Nanobody design against a cupin protein from Oscillatoriaceae

A tryptophan on one of the target's strands forms a broad aromatic ledge, and the starting nanobody drapes its CDR3 loop over it. The target is a cupin domain-containing protein from Oscillatoriaceae, possibly a single domain of it. All structures and outcomes here are computed, and none has been tested at the bench.

Target sequence: MINESRINEIKNTWVKKGFKCEVSITPPGEYWSSDGHETDEVIIPLEGELELSLRGKTFRSTIGEEIVIPAGEPHTFKSVGKVASRVYWLYGYEHE

Starting nanobody: EVQLVESGGGLVQPGGSLRLSCAASGRSISYYRTGWFRQAPGQEREFVALIGAPGGRTDYSDSAKGRFTISRDNAKNTVYLQMNSLKPEDTGVYFCAAGNSFDNDWRYWGQGTQVTVSS

In silico complex, binder last:
Amino acid sequence: MINESRINEIKNTWVKKGFKCEVSITPPGEYWSSDGHETDEVIIPLEGELELSLRGKTFRSTIGEEIVIPAGEPHTFKSVGKVASRVYWLYGYEHE
Amino acid sequence: EVQLVESGGGLVQPGGSLRLSCAASGRSISYYRTGWFRQAPGQEREFVALIGAPGGRTDYSDSAKGRFTISRDNAKNTVYLQMNSLKPEDTGVYFCAAGNSFDNDWRYWGQGTQVTVSS
């Protein structure tokens, strides 16, 4: 069950710190990886299911959860459900 | 997997306009952040414009602001770049790219379309 008030509170906390917020969509079965970024990133799952690997651990996302990916931390994610996964993605770096 | 094909490039005089198209196949372009990049001979490829997934936003390079407009037509699975007030320095090969905004990853690239702005 999505708690929009709690999700908005988490989102607003990071936006107040100067982080940008986008909606990121990952189609079913799609896999992505990163060597890490200069700033922390935050993911707030909204729909669907992601399988994430972070700091040597692999886990499934929970809707409304605040997931912080620390600066410089390698990570992977894969959409593992039948519907596309949607997340708020909060980040503090610029486009390449 | 997504395939991207650009079209709409050509020769145009300074001050003219062109509309580039980026037709996607394989998956809906709306899943991805989609952007335009350009490359002149002997130069590094540079960012021009992007449009985020639905609910996202657009961004432009300083050189594109006020002259170029990026847009998306989901029914046609196509992203456009409307280029107005073209200058000789806009000359180059224009590439469409798509990726997941989560990691600023531009995994999918088209083969490019040539734009030449010359008197």
């Amino acid at each position: 069950m999505i708690n929009e008030s709690r999700i908005n509170e988490i989102k607003n906390t990071w936006v107040k710190k100067g982080f940008k917020c986008e909606v990121s969509i990952t189609p079913p079965g799609e896999y992505w990886s990163s060597d890490g970024h200069e700033t922390d990133e935050v993911i707030i799952p909204l729909e669907g299911e992601l399988e994430l690997s972070l700091r040597g651990k692999t886990f499934r996302s929970t809707i409304g959860e605040e997931i912080v990916i620390p600066a410089g931390e390698p990570h992977t994610f894969k959409s593992v459900g039948k519907v596309a996964s949607r997340v708020y993605w909060l980040y503090g770096y610029e486009h390449e | 997997e997504v395939q991207l094909v650009e079209s709409g490039g050509g020769l145009v005089q300074p001050g003219g306009s062109l509309r580039l198209s980026c037709a996607a196949s394989g998956r809906s372009i709306s899943y991805y952040r989609t952007g335009w990049f350009r490359q002149a001979p002997g130069q590094e490829r540079e960012f021009v414009a992007l449009i985020g997934a639905p609910g996202g936003r657009t961004d432009y390079s300083d050189s594109a602001k006020g002259r170029f407009t990026i847009s998306r037509d989901n029914a046609k699975n196509t992203v456009y770049l409307q280029m107005n007030s073209l200058k000789p320095e806009d000359t180059g090969v224009y590439f469409c790219a798509a990726g997941n905004s989560f990691d600023n990853d531009w995994r999918y690239w088209g083969q490019g379309t040539q734009v030449t702005v010359s008197s």

Residues are numbered sequentially along each chain, without an antibody numbering scheme. The ledge is target W32. Beside it, binder F102 reaches into a pocket lined by target I43, F77 and W89, while CDR1 lies by target P27 and E30, and CDR2 by target E22 and I25. Each candidate is compared with the parent, the best design up to that point. Swaps always refer to the binder.

R57N+N100W ranks worse than the parent. In CDR2, R57 makes a salt bridge with target E22 and a hydrogen bond to Y91. In CDR3, N100 hydrogen-bonds to target S24 and T26 while resting against W32 and F77. The candidate has no reliable pose, and either the lost charge or the bulky indole could be responsible.

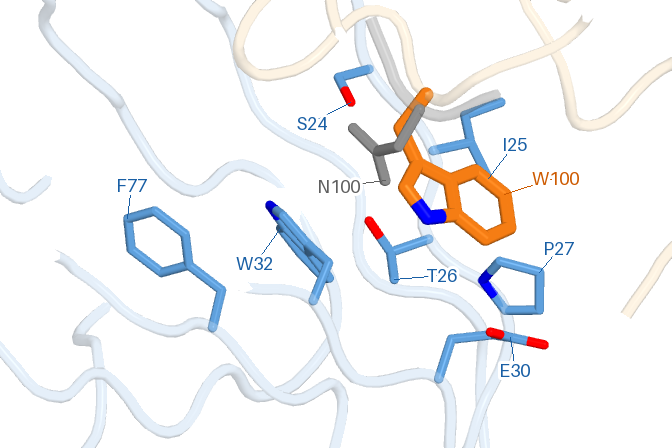
N100W near target S24, T26, W32 and F77, with the old side chain gray, the new one orange and target residues blue. Here and below, any dashes link polar atoms that lie close in one sampled model; the text goes by what most predictions agree on, which may be fewer bonds.

P54V, in CDR2, is predicted to be harmless. Proline only grazes target V23 and I25, and valine sits against both. The added hydrophobic contact brings no clear gain, so the parent stays.

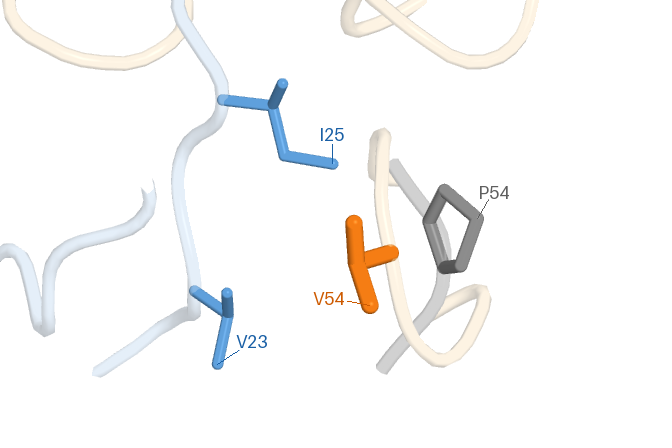
P54V beside target V23 and I25.

N100I+S101L underperforms in silico. Isoleucine cannot make the asparagine's hydrogen bonds to target S24 and T26, and leucine puts a larger group where serine meets target W89. No dependable pose emerges, and the two effects cannot be separated.

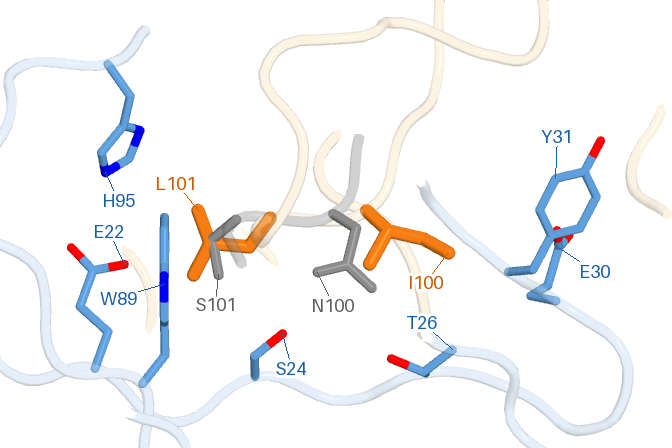
N100I+S101L with target E22, S24, T26 and W89.

With D105I, the modelled interaction gets weaker. This CDR3 aspartate lies against target W32, seemingly a good neighbour for isoleucine, yet the candidate's placement is uncertain. The contacts do not explain this, though aspartate may help shape the loop.

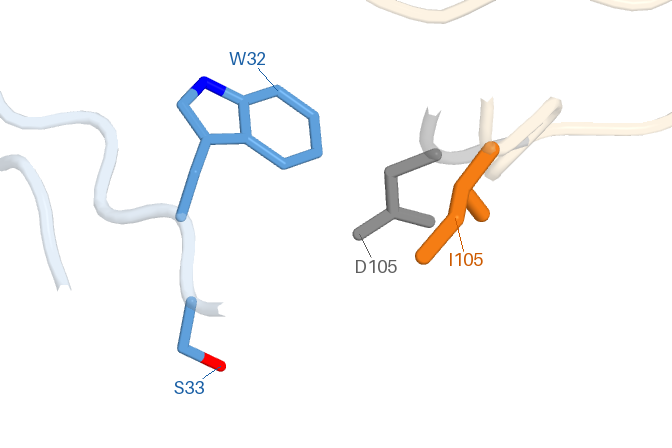
D105I next to target W32 and S33.

N100E is predicted to be harmful. No settled pose replaces the asparagine's contacts with target S24, T26, W32 and F77. Glutamate is longer, charged and unable to donate a hydrogen bond, which probably suits this partly aromatic niche poorly.

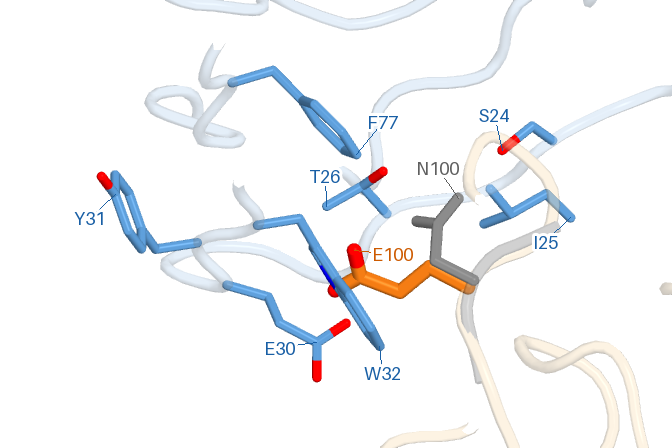
N100E laid onto the parent's pose, among target S24, T26, W32 and F77.

D103L ranks level with the parent. The CDR3 aspartate hydrogen-bonds to target H37 and H75 but sits near the like charge of E41. Leucine instead lies against target W32, S33 and F77. Lost hydrogen bonds may be offset by new packing and less repulsion, and the swap is not kept.

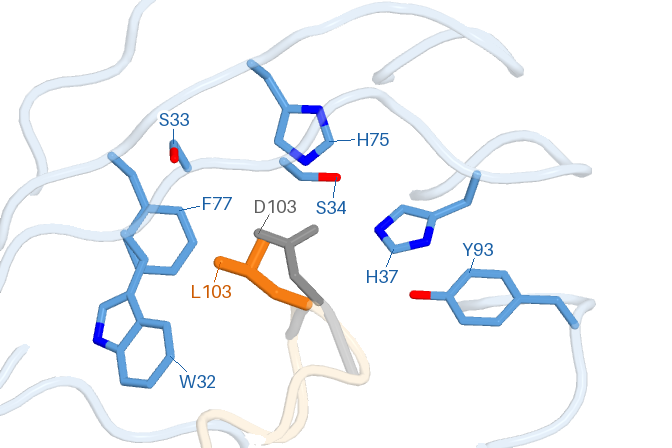
D103L with target W32, S33, H37, H75 and F77.

F102M+N104K+Y108H, all in CDR3, leaves the modelled interaction about unchanged. Methionine keeps the pocket contacts with target I43 and W89 and adds S24, but gives up I69, H75, F77 and a backbone hydrogen bond to W89. Lysine forms a salt bridge with target D35 where asparagine had only faint contacts, while histidine loses the tyrosine's hydrogen bond to target E30. Gains and losses may cancel, and the parent stands.

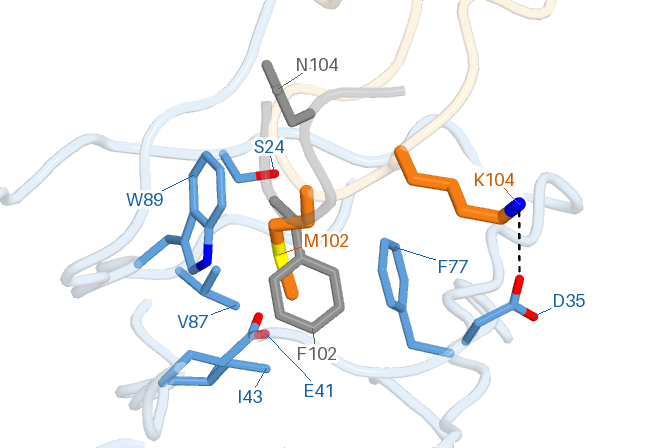
F102M and N104K with target S24, D35, I43 and W89.

D103G+Y108F outperforms the parent in silico, and both swaps are carried forward. Glycine removes the acid near target E41, along with its hydrogen bonds to the histidines. Phenylalanine trades the hydrogen bond to target E30 for contact with W32. Since leucine also removed the acid without a gain, charge relief is probably not the whole story. Loop flexibility or the new aromatic contact may contribute.

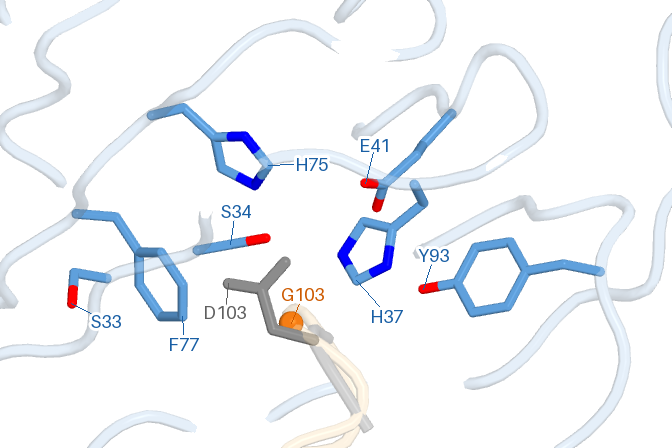
D103G near target H37, E41 and H75.

Y32V ranks far worse. In CDR1, binder Y32 leans on target E30 and hydrogen-bonds to it. Valine has neither the reach nor the hydroxyl, and the candidate cannot be placed with confidence, suggesting that the tyrosine anchors this edge of the interface.

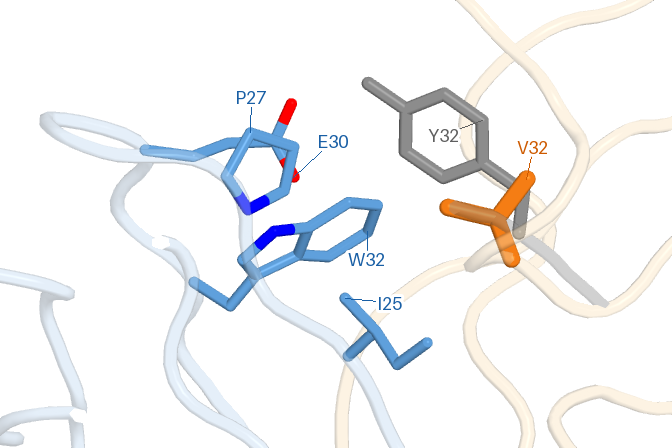
Y32V laid onto the parent's pose, near target P27 and E30.

P54M is predicted to be helpful and joins the parent. Proline by now touches target V23 and I25, whereas methionine touches only I25, and binder S101 gains contact with target E22. These contacts do not clearly account for the gain. A flexible, unbranched residue may let CDR2 settle better than proline or, in an earlier parent, valine did.

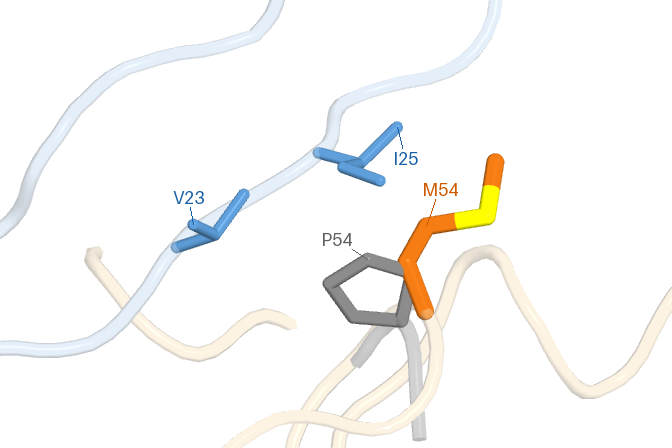
P54M beside target V23 and I25.

With G56V+S101N+F102M, the modelled interaction gets stronger, and this candidate becomes the parent. The pose shifts. In CDR2, valine meets target E22 where glycine had no lasting contact, while binder A53 and M54 leave target I25. Asparagine at 101 only brushes its neighbours. Methionine occupies the pocket against target S24, I43, F77, V87 and W89, and its backbone hydrogen-bonds to H37. Binder N104 also gains a hydrogen bond to the backbone of target G36. No single swap can take the credit.

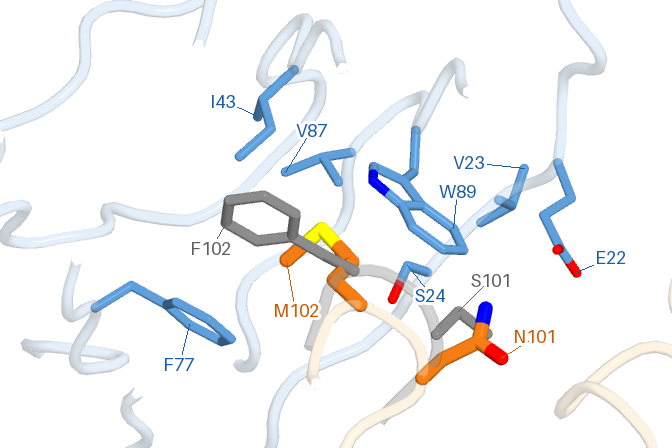
F102M and S101N with target E22, S24, I43, F77, V87 and W89.

R27E+N100G+R107N is predicted to be very harmful. In CDR1, R27 has a salt bridge with target E30, which glutamate would turn into repulsion. Glycine strips away the side chain that bonds to target T26. In CDR3, R107 lies on target W32 and bonds to the backbone of target Y31, a reach asparagine probably lacks. No credible pose remains, and any of these losses could matter.

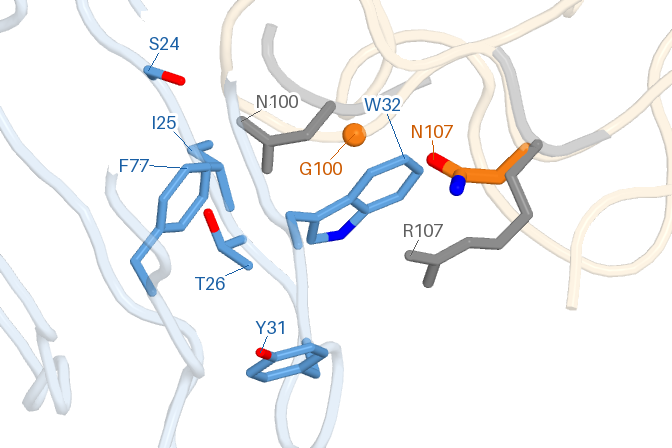
N100G and R107N laid onto the parent's pose, near target T26, Y31, W32 and F77.

G52S ranks better and is carried forward. Glycine at this CDR2 position makes no stable contact, whereas serine hydrogen-bonds to target E22. The backbone of binder M54 now bonds to E22 as well, and binder N101 bonds to target S24. A small hydroxyl appears to organize a polar network around the glutamate.

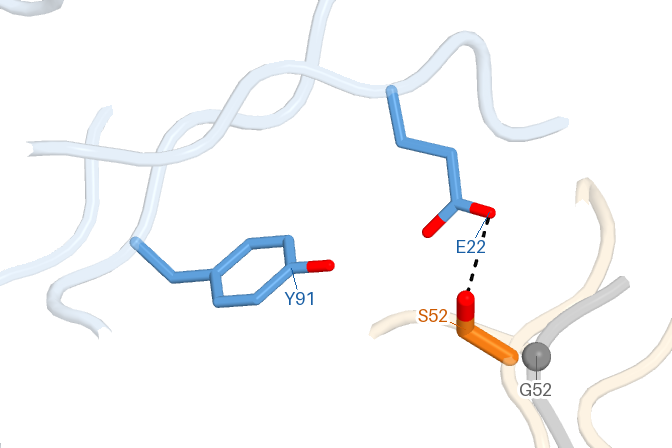
G52S with target E22 and Y91.

Y31F+N100W underperforms in silico by a wide margin. The pose moves, taking binder residue 31 in CDR1 from target I25 and P27 over to V68 and P70. Tryptophan finds no lasting partner in place of the asparagine's contacts with target T26, W32 and F77. A poor fit for the indole is plausible, though the missing tyrosine hydroxyl may also count.

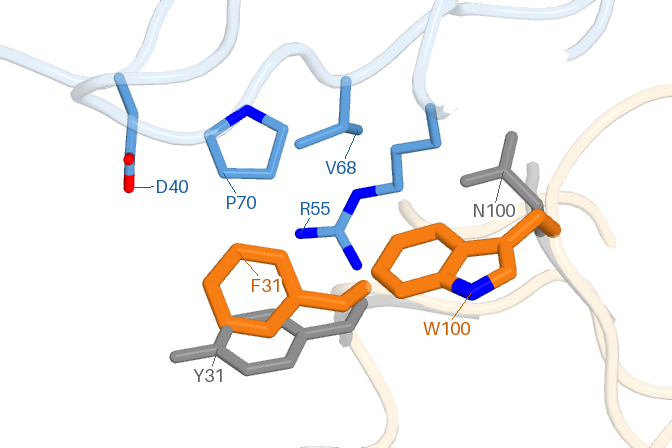
N100W+Y31F near target D40, R55, V68 and P70, with the parent laid onto the new pose.

V56S+M102P+N104G makes the modelled interaction much weaker. Serine loses the valine's contacts with target K20 and E22. Proline still touches target F77 and W89 but no longer reaches I43 or V87, and glycine loses the hydrogen bond to target G36. The pose shifts, and binder S52 and M54 let go of target E22. The damage seems spread across CDR2 and CDR3.

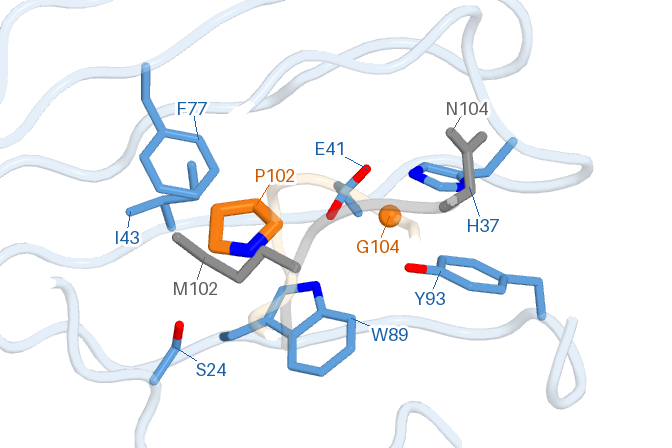
M102P and N104G with target H37, I43, F77 and W89.

S52Q+F108Y ranks worse. Glutamine touches target E22 without the serine's hydrogen bond, and binder M54 loses its own bond to E22. Tyrosine rests on target W32 just as phenylalanine does. The contacts point to the longer side chain at 52, although that swap is not tested alone.

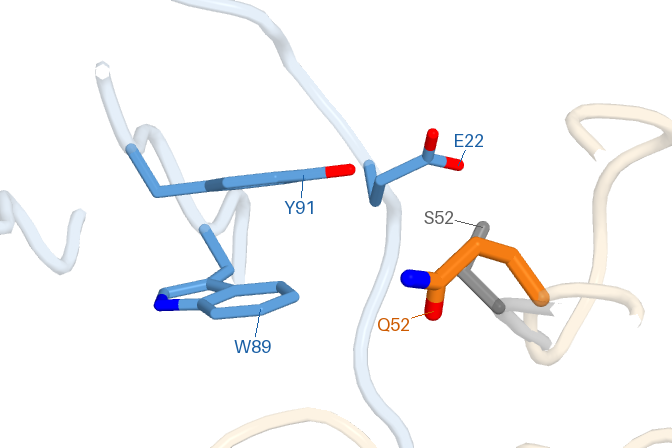
S52Q near target E22, W89 and Y91.

R57L+N100F+M102E is predicted to be strongly harmful. Leucine keeps the arginine's contact with target Y91. Phenylalanine lies against target P27, E30 and W32 but has no hydrogen bond to T26. Glutamate bonds to target S24 yet loses I43, F77 and V87, perhaps because a charge is costly in a hydrophobic pocket. The hydrogen bonds from binder Y32 to target E30 and from binder N104 to target G36 also disappear.

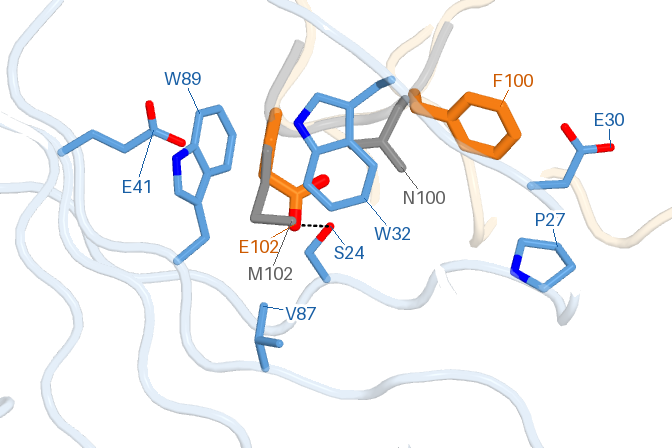
M102E and N100F with target S24, P27, E30, W32 and W89.

The best design overall is the parent formed by G52S. It differs from the start by G52S+P54M+G56V+S101N+F102M+D103G+Y108F, ranks far better, and has a confidently predicted interface.

Final nanobody: EVQLVESGGGLVQPGGSLRLSCAASGRSISYYRTGWFRQAPGQEREFVALISAMGVRTDYSDSAKGRFTISRDNAKNTVYLQMNSLKPEDTGVYFCAAGNNMGNDWRFWGQGTQVTVSS

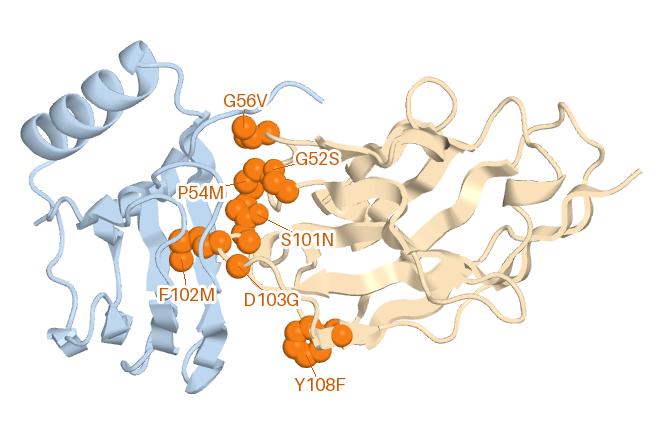
The final complex, with the target pale blue, the binder pale orange and side chains that differ from the start as orange spheres.

The predictions favor a binder that surrounds target W32 and fills the neighbouring pocket. In CDR3, they favor asparagine at 100, bonding to target T26 between W32 and F77. Every candidate that replaces it ranks worse, although only glutamate is tested alone. Binder D105, R107 and F108 complete the contacts with target W32. Position 102 suits a sizeable hydrophobic side chain, methionine or phenylalanine, against target I43, F77 and W89. Position 103 does not need its acid.

The flanks of the site call for polar partners to two target glutamates. Target E30 pairs with the tyrosine at binder 32 and the arginine at 27. Target E22 takes hydrogen bonds from a small serine at binder 52, asparagine at 101 and the backbone of M54 and G55, with V56 alongside. The predictions argue against shrinking binder Y32, replacing N100 or putting isoleucine at 105. Less certainly, since these swaps come in combinations, they also disfavor proline or an acid at 102, an acid at 27 and a long side chain at 52.